Designing a nanobody against a phage tail protein

A methionine, next to last in the chain, is the landmark of this site on a phage tail protein from Gammaproteobacteria. It belongs to a largely helical, hydrophobic patch with charged residues nearby. The binder is a nanobody of 118 residues.

Target: MAKVTELKKPIKRGEKEITSINFQEPNSGSLRGLELMAIMRMDVTQVRKLVPRISDITEAEFDTLCPADLASVCADVVGFFME

Starting binder: QVQLQESGGGLVQAGGSLRLSCAASAAISSFIAVGWYRQAPGKERAAAAAAFSNGLTYAADSVKGRFTISRDNAKNTVYLQMNSLKPEDTAVYYCAAIADSGSLKRYWGQGTQVTVSS

Backbone model:
């Protein structure tokens, strides 16, 4: 299962702009070493570690998200646990 | 045990609106998430929208912009405002609550039918 998060402020990657993030469903491997309830509470440090494991976005690129996009990313990532 | 009771379902014409309610027997602030799932004919039950304990909300791509989830903690009630309804939104809608614990235990309502006619 995948989720697409549209960005209000695109991520710059050299000459390119990334306008959306494609997340893959997490599994026990991608969650290894992370705290499940911290993810569920949208702890930014934990989400920052998870995002590169389930998308092509790096931690450095994650660090450029505006507050509105950070909120969207967190909600969409936690949305995988709603199933 | 937590009990969830849905109401507000019914028959509505395409383009119309409905508001679903879910009354909980326990404080909804005690759950990590409360939300709405739907099961369309011939399909698996899928999450439609959720409200998280931190105040953020989630909506599936198919309902984004049309469905708004909200909660009234004083009434232990979660609402789903459904606007611009389409025949594809026809489904049984279930309220669900997710425990704030490592098990992520889910409590389910019994469902309410929403039928959108063209």
């Amino acid at each position: 299962m995948a989720k697409v998060t549209e960005l209000k402020k695109p991520i710059k990657r050299g000459e390119k702009e990334i306008t959306s993030i494609n997340f893959q469903e997490p599994n026990s491997g991608s969650l290894r070493g992370l705290e499940l309830m911290a993810i569920m509470r949208m702890d930014v440090t934990q989400v920052r570690k998870l995002v590169p494991r389930i998308s092509d976005i790096t931690e450095a690129e994650f660090d450029t998200l505006c507050p509105a996009d950070l909120a969207s990313v967190c909600a969409d990532v936690v949305g995988f646990f709603m199933e | 045990q937590v009990q969830l009771q849905e109401s507000g379902g019914g028959l509505v014409q395409a383009g119309g609106s409905l508001r679903l309610s879910c009354a909980a027997s326990a404080a909804i602030s005690s759950f990590i998430a409360v939300g709405w799932y739907r099961q369309a004919p011939g399909k698996e039950r899928a999450a439609a929208a959720a409200a998280f304990s931190n105040g953020l909300t989630y909506a599936a791509d198919s309902v984004k912009g049309r469905f708004t989830i909200s909660r009234d903690n004083a009434k232990n009630t979660v609402y789903l405002q459904m606007n611009s309804l389409k025949p594809e939104d026809t489904a049984v809608y279930y309220c669900a609550a997710i425990a704030d614990s490592g098990s992520l235990k889910r409590y389910w309502g019994q469902g309410t039918q929403v039928t959108v006619s063209s």

Every structure and outcome here is a computed prediction, not a laboratory measurement. Residues are numbered sequentially along each chain, not by an antibody scheme. Each candidate is compared with the reference, the best design up to that point.

1. Problem: In the binder's CDR2, L56 rests against target M42 and A71. Does L56→I leave predicted affinity intact? Solution: It goes further and raises it. I56 keeps both partners and adds target A75, although binder A50 loses touch with target M82. Branching nearer the backbone probably suits this stretch of helix, where alanines leave a shallow surface. The candidate becomes the reference.

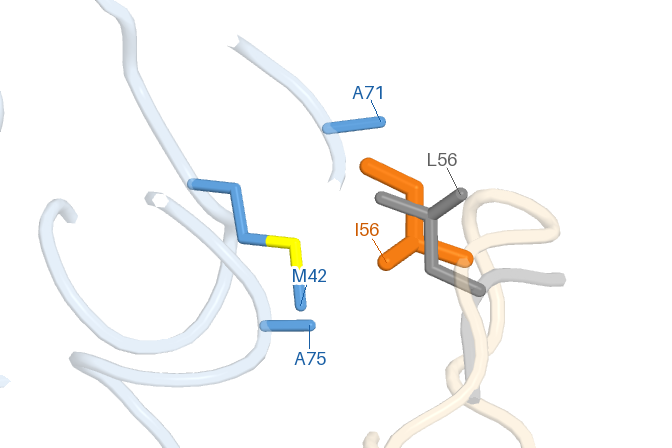
L56→I beside target M42, A71 and A75, with the old side chain in gray, the new one in orange and target residues in blue. Only one of the repeated predictions is pictured each time, with dashes for its possible hydrogen bonds; the description keeps to bonds found in a majority of the models.

2. Problem: Binder Y58, also in CDR2, now lies against target G79 and M82. Would you keep Y58→R or drop it? Solution: Keep it; predicted binding improves. R58 trades those contacts for a salt bridge with target D76, a likely source of the gain. The pose also shifts, bringing binder A33 onto target M82 and binder F52 onto target A75 and G79 while some other contacts lapse. The reference now carries L56→I/Y58→R.

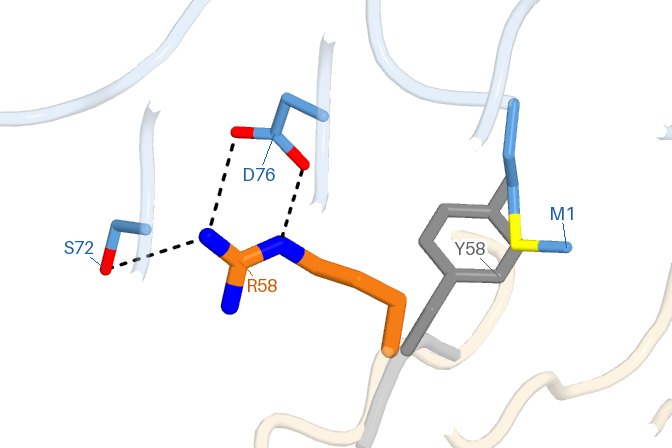
Y58→R near target M1, S72 and D76, with the old binder laid onto the new pose.

3. Problem: The binder's CDR2 residue N54 touches target M42 and hydrogen-bonds to the backbone of target A71. True or false: N54→R would outperform the reference in predicted binding. Solution: False, it would underperform badly. R54 only grazes M42, and the hydrogen bond is gone. Arginine is probably too long to stand in for the compact amide. N54 stays.

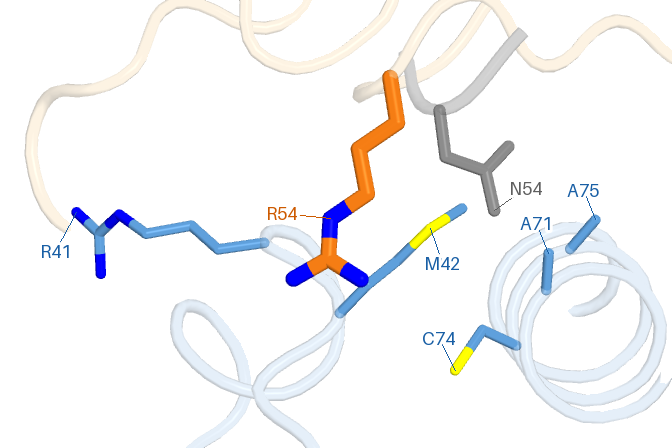
N54→R among target R41, M42, A71, C74 and A75.

4. Problem: Binder I56 now covers target A71, S72 and A75. How does I56→V stack up against the reference on predicted binding? Solution: Roughly level. The shorter valine gives up S72 but holds both alanines, suggesting that these matter more and that either β-branched residue can cover them. The reference keeps I56.

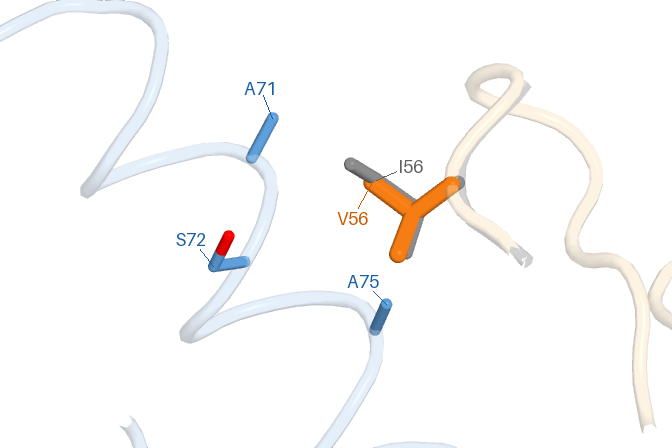
I56→V beside target A71, S72 and A75.

5. Problem: In the binder's CDR3, R106 hydrogen-bonds to the backbone of target F81, M82 and E83 and leans on M82. Is R106→D predicted to bind less well than the reference? Solution: Yes, far less well. The prediction cannot place this candidate reliably, so its contacts are unknown. Aspartate is short, cannot donate those hydrogen bonds, and would plausibly be repelled by the target's acidic chain end. R106 stays.

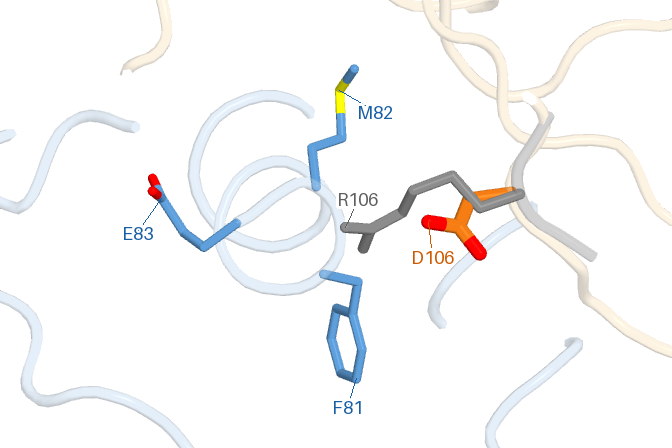
R106→D near target F81, M82 and E83, with the candidate laid onto the earlier design's pose.

6. Problem: Binder I98, in CDR3, nestles against target M40 and M82. Does I98→L leave predicted affinity intact? Solution: Yes, it is essentially unchanged. Leucine meets the same methionines, whose flexible side chains can probably adapt to either shape. With nothing gained, the reference keeps I98.

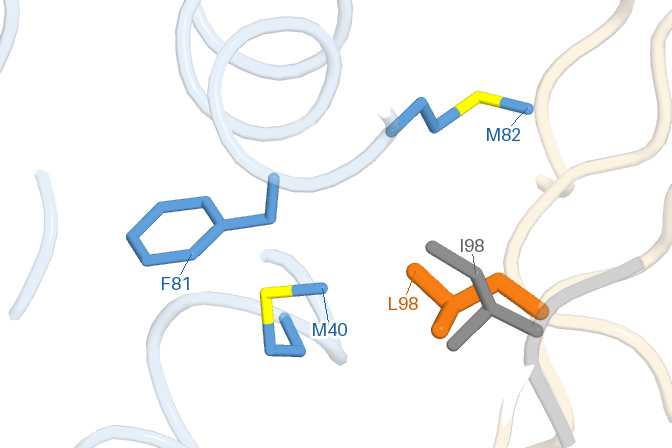
I98→L beside target M40, F81 and M82.

7. Problem: The binder's CDR3 residue D100 lies against target R41 and forms a salt bridge with it. Would you keep D100→R or drop it? Solution: Drop it; predicted binding suffers. R100 makes a hydrogen bond to R41 involving backbone, but the salt bridge is lost. Replacing opposite charges with like ones is the probable cost.

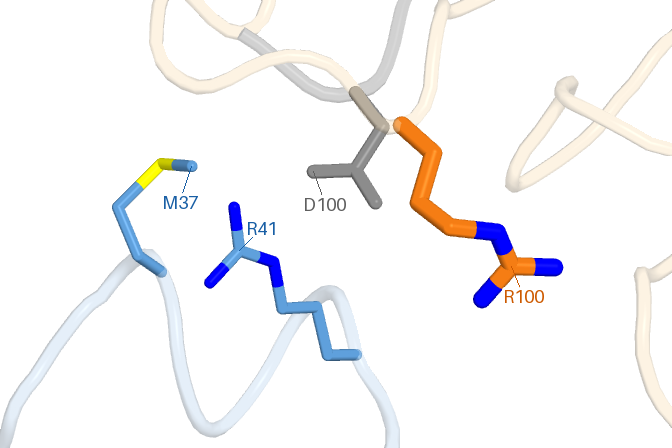
D100→R near target M37 and R41.

8. Problem: Binder G102, in CDR3, only brushes target M37. True or false: G102→D would outperform the reference in predicted binding. Solution: False, the two would about tie. Aspartate stays just as marginal to M37 and finds no partner for its charge, so it probably faces mostly solvent. G102 remains.

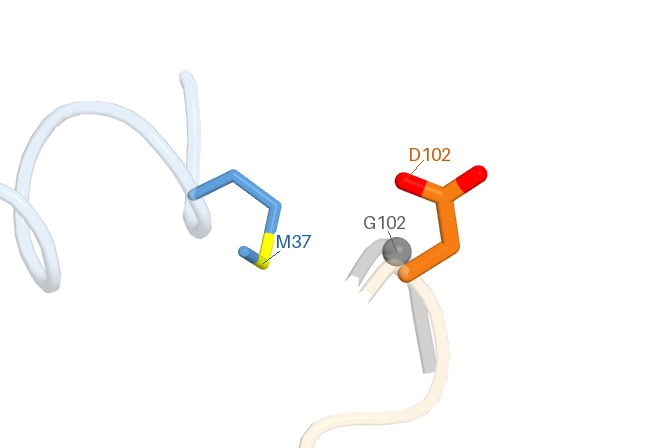
G102→D near target M37.

9. Problem: In the binder's CDR1, V34 has only glancing contact with target M82. How does V34→M compare with the reference on predicted binding? Solution: They are about level. The longer methionine makes no more of M82, suggesting that this side chain is not aimed at the target. The edit is not carried forward.

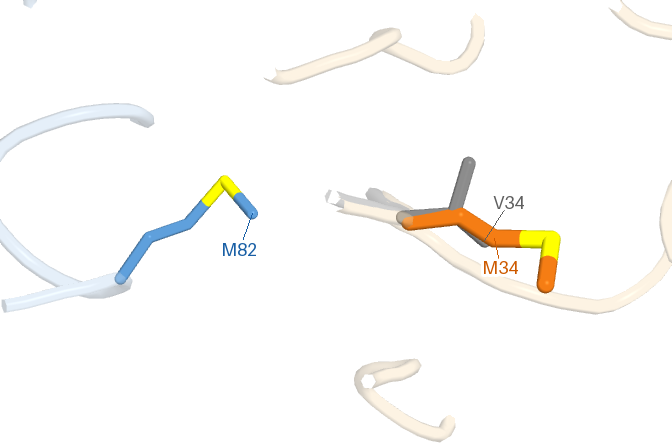
V34→M near target M82.

10. Problem: Binder F52, in CDR2, sits among target M42, A75, V78, G79 and M82. Is F52→W predicted to bind less well than the reference? Solution: Yes, much less well. Tryptophan keeps most of these partners but loses A75, and binder N54 and I56 both lose their hold on target A71. The larger ring seems to fit poorly and unseat its CDR2 neighbors. F52 stays.

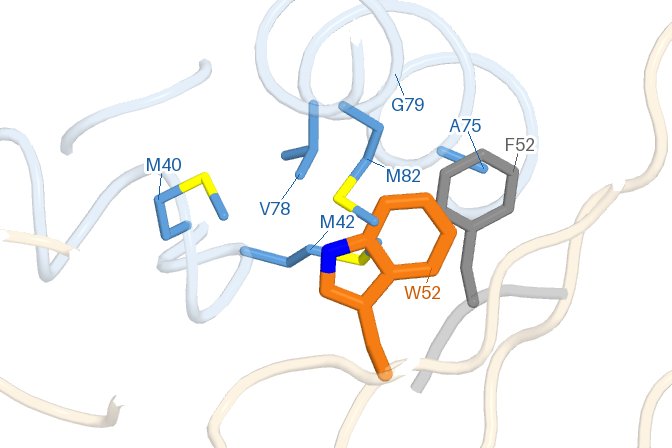
F52→W among target M40, M42, A75, V78, G79 and M82.

11. Problem: The binder's CDR2 residue S53 scarcely reaches target M42. Does S53→Y leave predicted affinity intact? Solution: Yes, it holds about steady. Tyrosine settles against target R41 and M42 and hydrogen-bonds to the R41 backbone. However, binder I98 leaves target M82 and binder D100 fits less closely against R41, so gains and losses may cancel. The reference keeps S53.

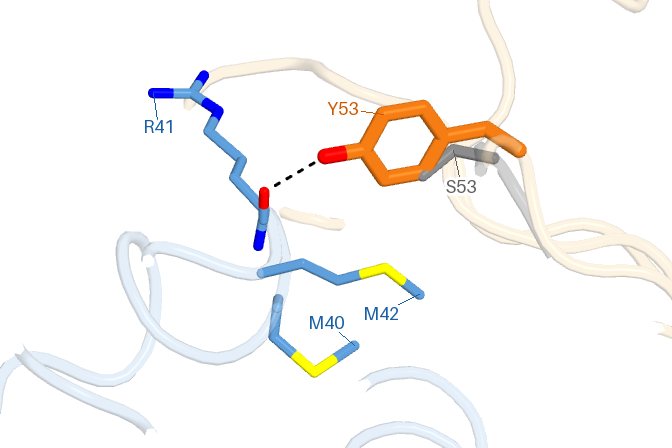
S53→Y beside target M40, R41 and M42.

12. Problem: Binder G102 sits at the fringe of target M37. Would you keep G102→R or drop it? Solution: Either way; predicted binding hardly shifts. Arginine also just skims M37. Since neither charge makes a difference here, the position appears to lie outside the working interface. G102 is retained.

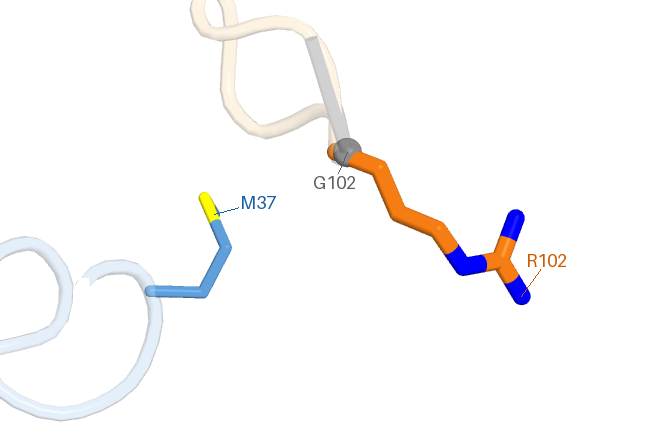
G102→R near target M37.

13. Problem: Binder G35, in CDR1, is only just in contact with target M82. True or false: G35→A would outperform the reference in predicted binding. Solution: False, they would come out about even. The added methyl makes no firmer contact. Binder R106 loses its hydrogen bond to target E83 at no evident cost, so that particular bond may be dispensable. G35 stays.

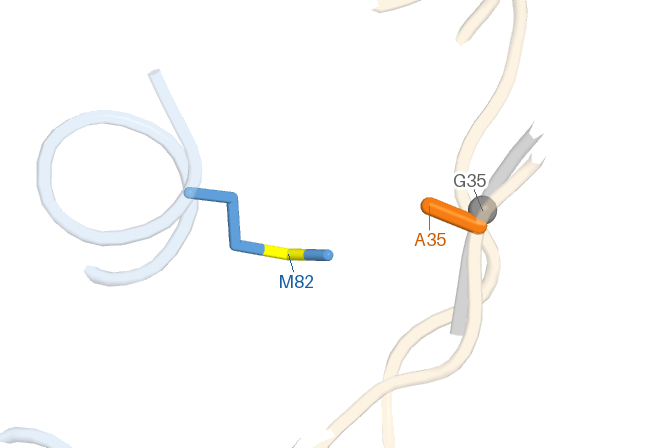
G35→A near target M82.

14. Problem: In the binder's CDR1, A33 presses against target M82. Where does A33→V stand against the reference on predicted binding? Solution: Roughly level. Valine keeps the contact while binder F52 loses its own with M82, so the extra bulk may simply redistribute packing around the methionine. The reference keeps A33.

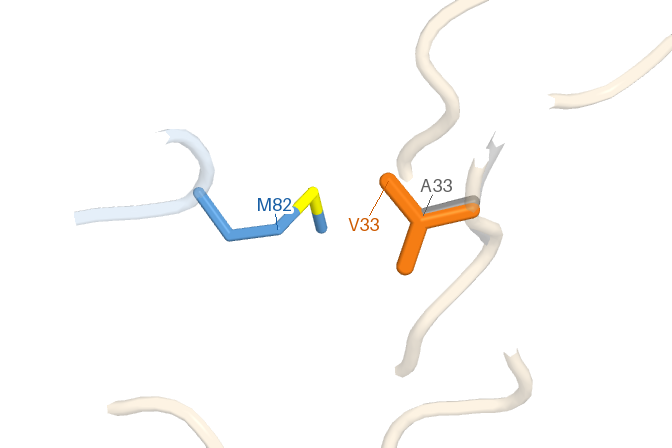
A33→V beside target M82.

15. Problem: The ring of binder F52 spans target M42, A75, V78, G79 and M82. Is F52→L predicted to bind less well than the reference? Solution: Yes, by a wide margin. Leucine reaches only M42 and A75, leaving the rest uncovered. As both a larger and a smaller hydrophobic residue fare badly, the site appears to need phenylalanine's size and shape. F52 stays.

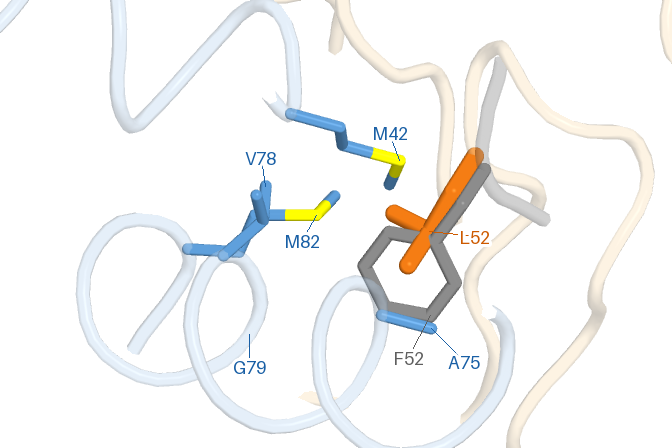
F52→L among target M42, A75, V78, G79 and M82.

16. Problem: Binder R106 grips the backbone of the target's last residues, F81, M82 and E83. Does R106→Q leave predicted affinity intact? Solution: No, it drops sharply. The pose shifts, Q106 bonds to the backbone of target R41 instead, and the binder's framework residue Y37 loses its hydrogen bond to target M82. Neutral glutamine falls short as aspartate does, which suggests a need for arginine's reach, positive charge and hydrogen-bond donors. R106 stays.

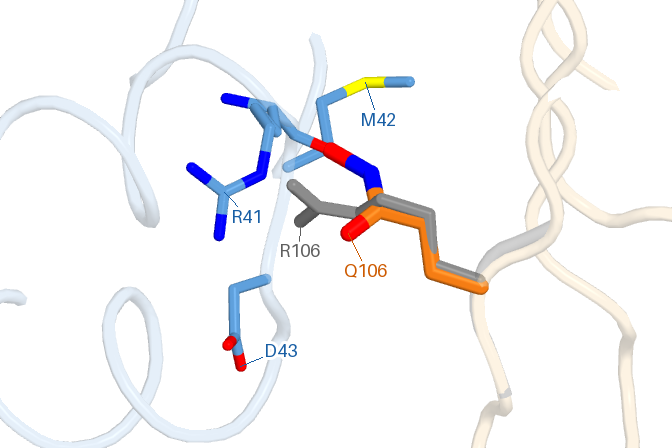
R106→Q near target R41, M42 and D43, with the old binder laid onto the new pose.

17. Problem: Binder N54 combines contact with target M42 and a hydrogen bond to the backbone of target A71. Would you keep N54→M or drop it? Solution: Drop it; predicted binding suffers heavily. Methionine lies against A71 but cannot make the hydrogen bond, and it misses M42. Both replacements tried here lose that bond and pull binder I56 off target S72, pointing to a need for a short polar side chain.

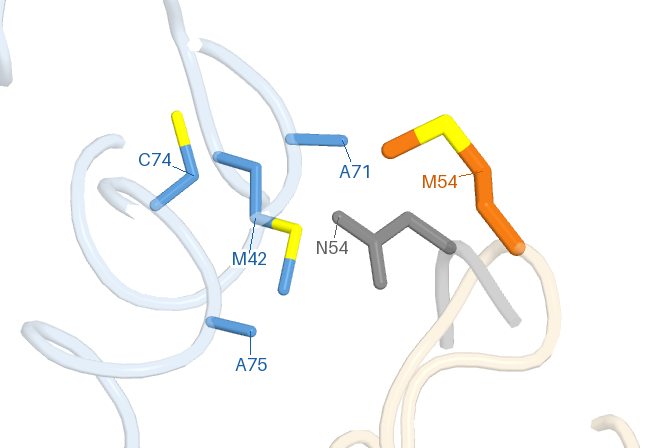
N54→M among target M42, A71, C74 and A75.

18. Problem: The binder's CDR1 residue I32 rests on target M40. True or false: I32→L would outperform the reference in predicted binding. Solution: True, it would. Leucine keeps M40 and also meets target R41, while binder D100 gives up close packing with R41 but retains its salt bridge. Branching farther from the backbone may help leucine fit between M40 and the arginine's nonpolar stem. The reference becomes I32→L/L56→I/Y58→R.

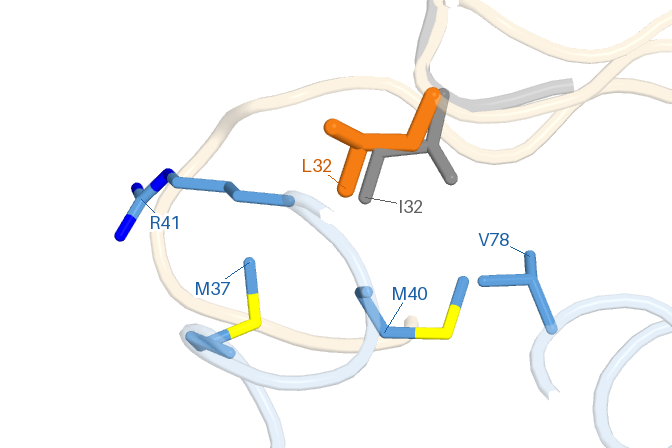
I32→L among target M37, M40, R41 and V78.

19. Problem: Binder R58 forms a salt bridge with target D76. How does R58→K stack up against the reference on predicted binding? Solution: Behind it. Lysine keeps the bridge, lies against D76 and adds a hydrogen bond to target S72, so the contacts do not explain the decline. Arginine's broad, flat charged group may simply pair better with the carboxylate. R58 stays.

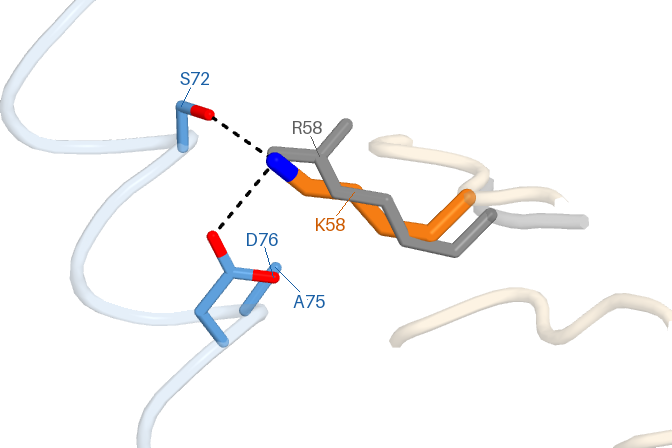
R58→K near target S72, A75 and D76.

The best design overall is candidate 18, carrying I32→L/L56→I/Y58→R. It is predicted to bind far better than the starting nanobody, and its interface is modelled with confidence.

Final binder: QVQLQESGGGLVQAGGSLRLSCAASAAISSFLAVGWYRQAPGKERAAAAAAFSNGITRAADSVKGRFTISRDNAKNTVYLQMNSLKPEDTAVYYCAAIADSGSLKRYWGQGTQVTVSS

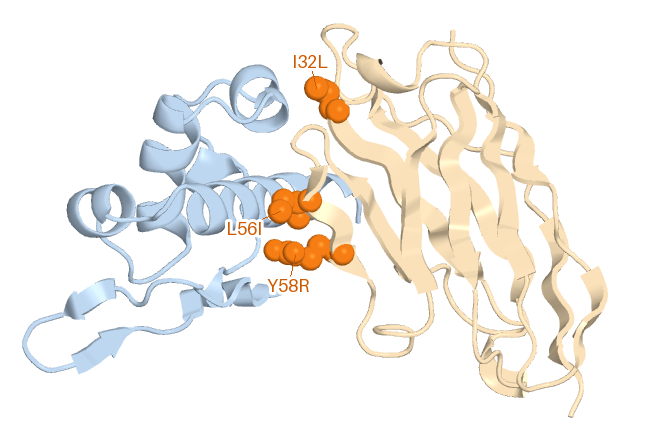
The whole final complex, with the target in pale blue, the binder in pale orange and the side chains that differ from the start as orange spheres.

What does this target want from a binder? The predictions favor closely fitted hydrophobic side chains over its methionine-rich patch. Binder position 52 does best with phenylalanine against target M42, A75, V78 and G79. Position 56 suits isoleucine or valine over target A71 and A75, and position 32 prefers leucine to isoleucine against target M40 and R41. Position 98 accepts isoleucine or leucine by target M40 and M82. Binder A33 and Y37 also flank M82, and binder L104 covers target L36, M37, M40 and F81, although Y37 and L104 are untested by edits.

Around that patch, the predictions favor specific polar partners: arginine at binder position 106 for the target's C-terminal backbone, asparagine at 54 for the backbone of target A71, arginine at 58 for target D76, and aspartate at 100 for target R41. They argue against resizing binder F52, putting long side chains in place of N54, replacing R106 with an acidic or neutral polar residue, reversing the charge of D100, or substituting lysine for R58. The edits tried at binder positions 33, 34, 35, 53 and 102 bring no predicted gain, even when they add contacts.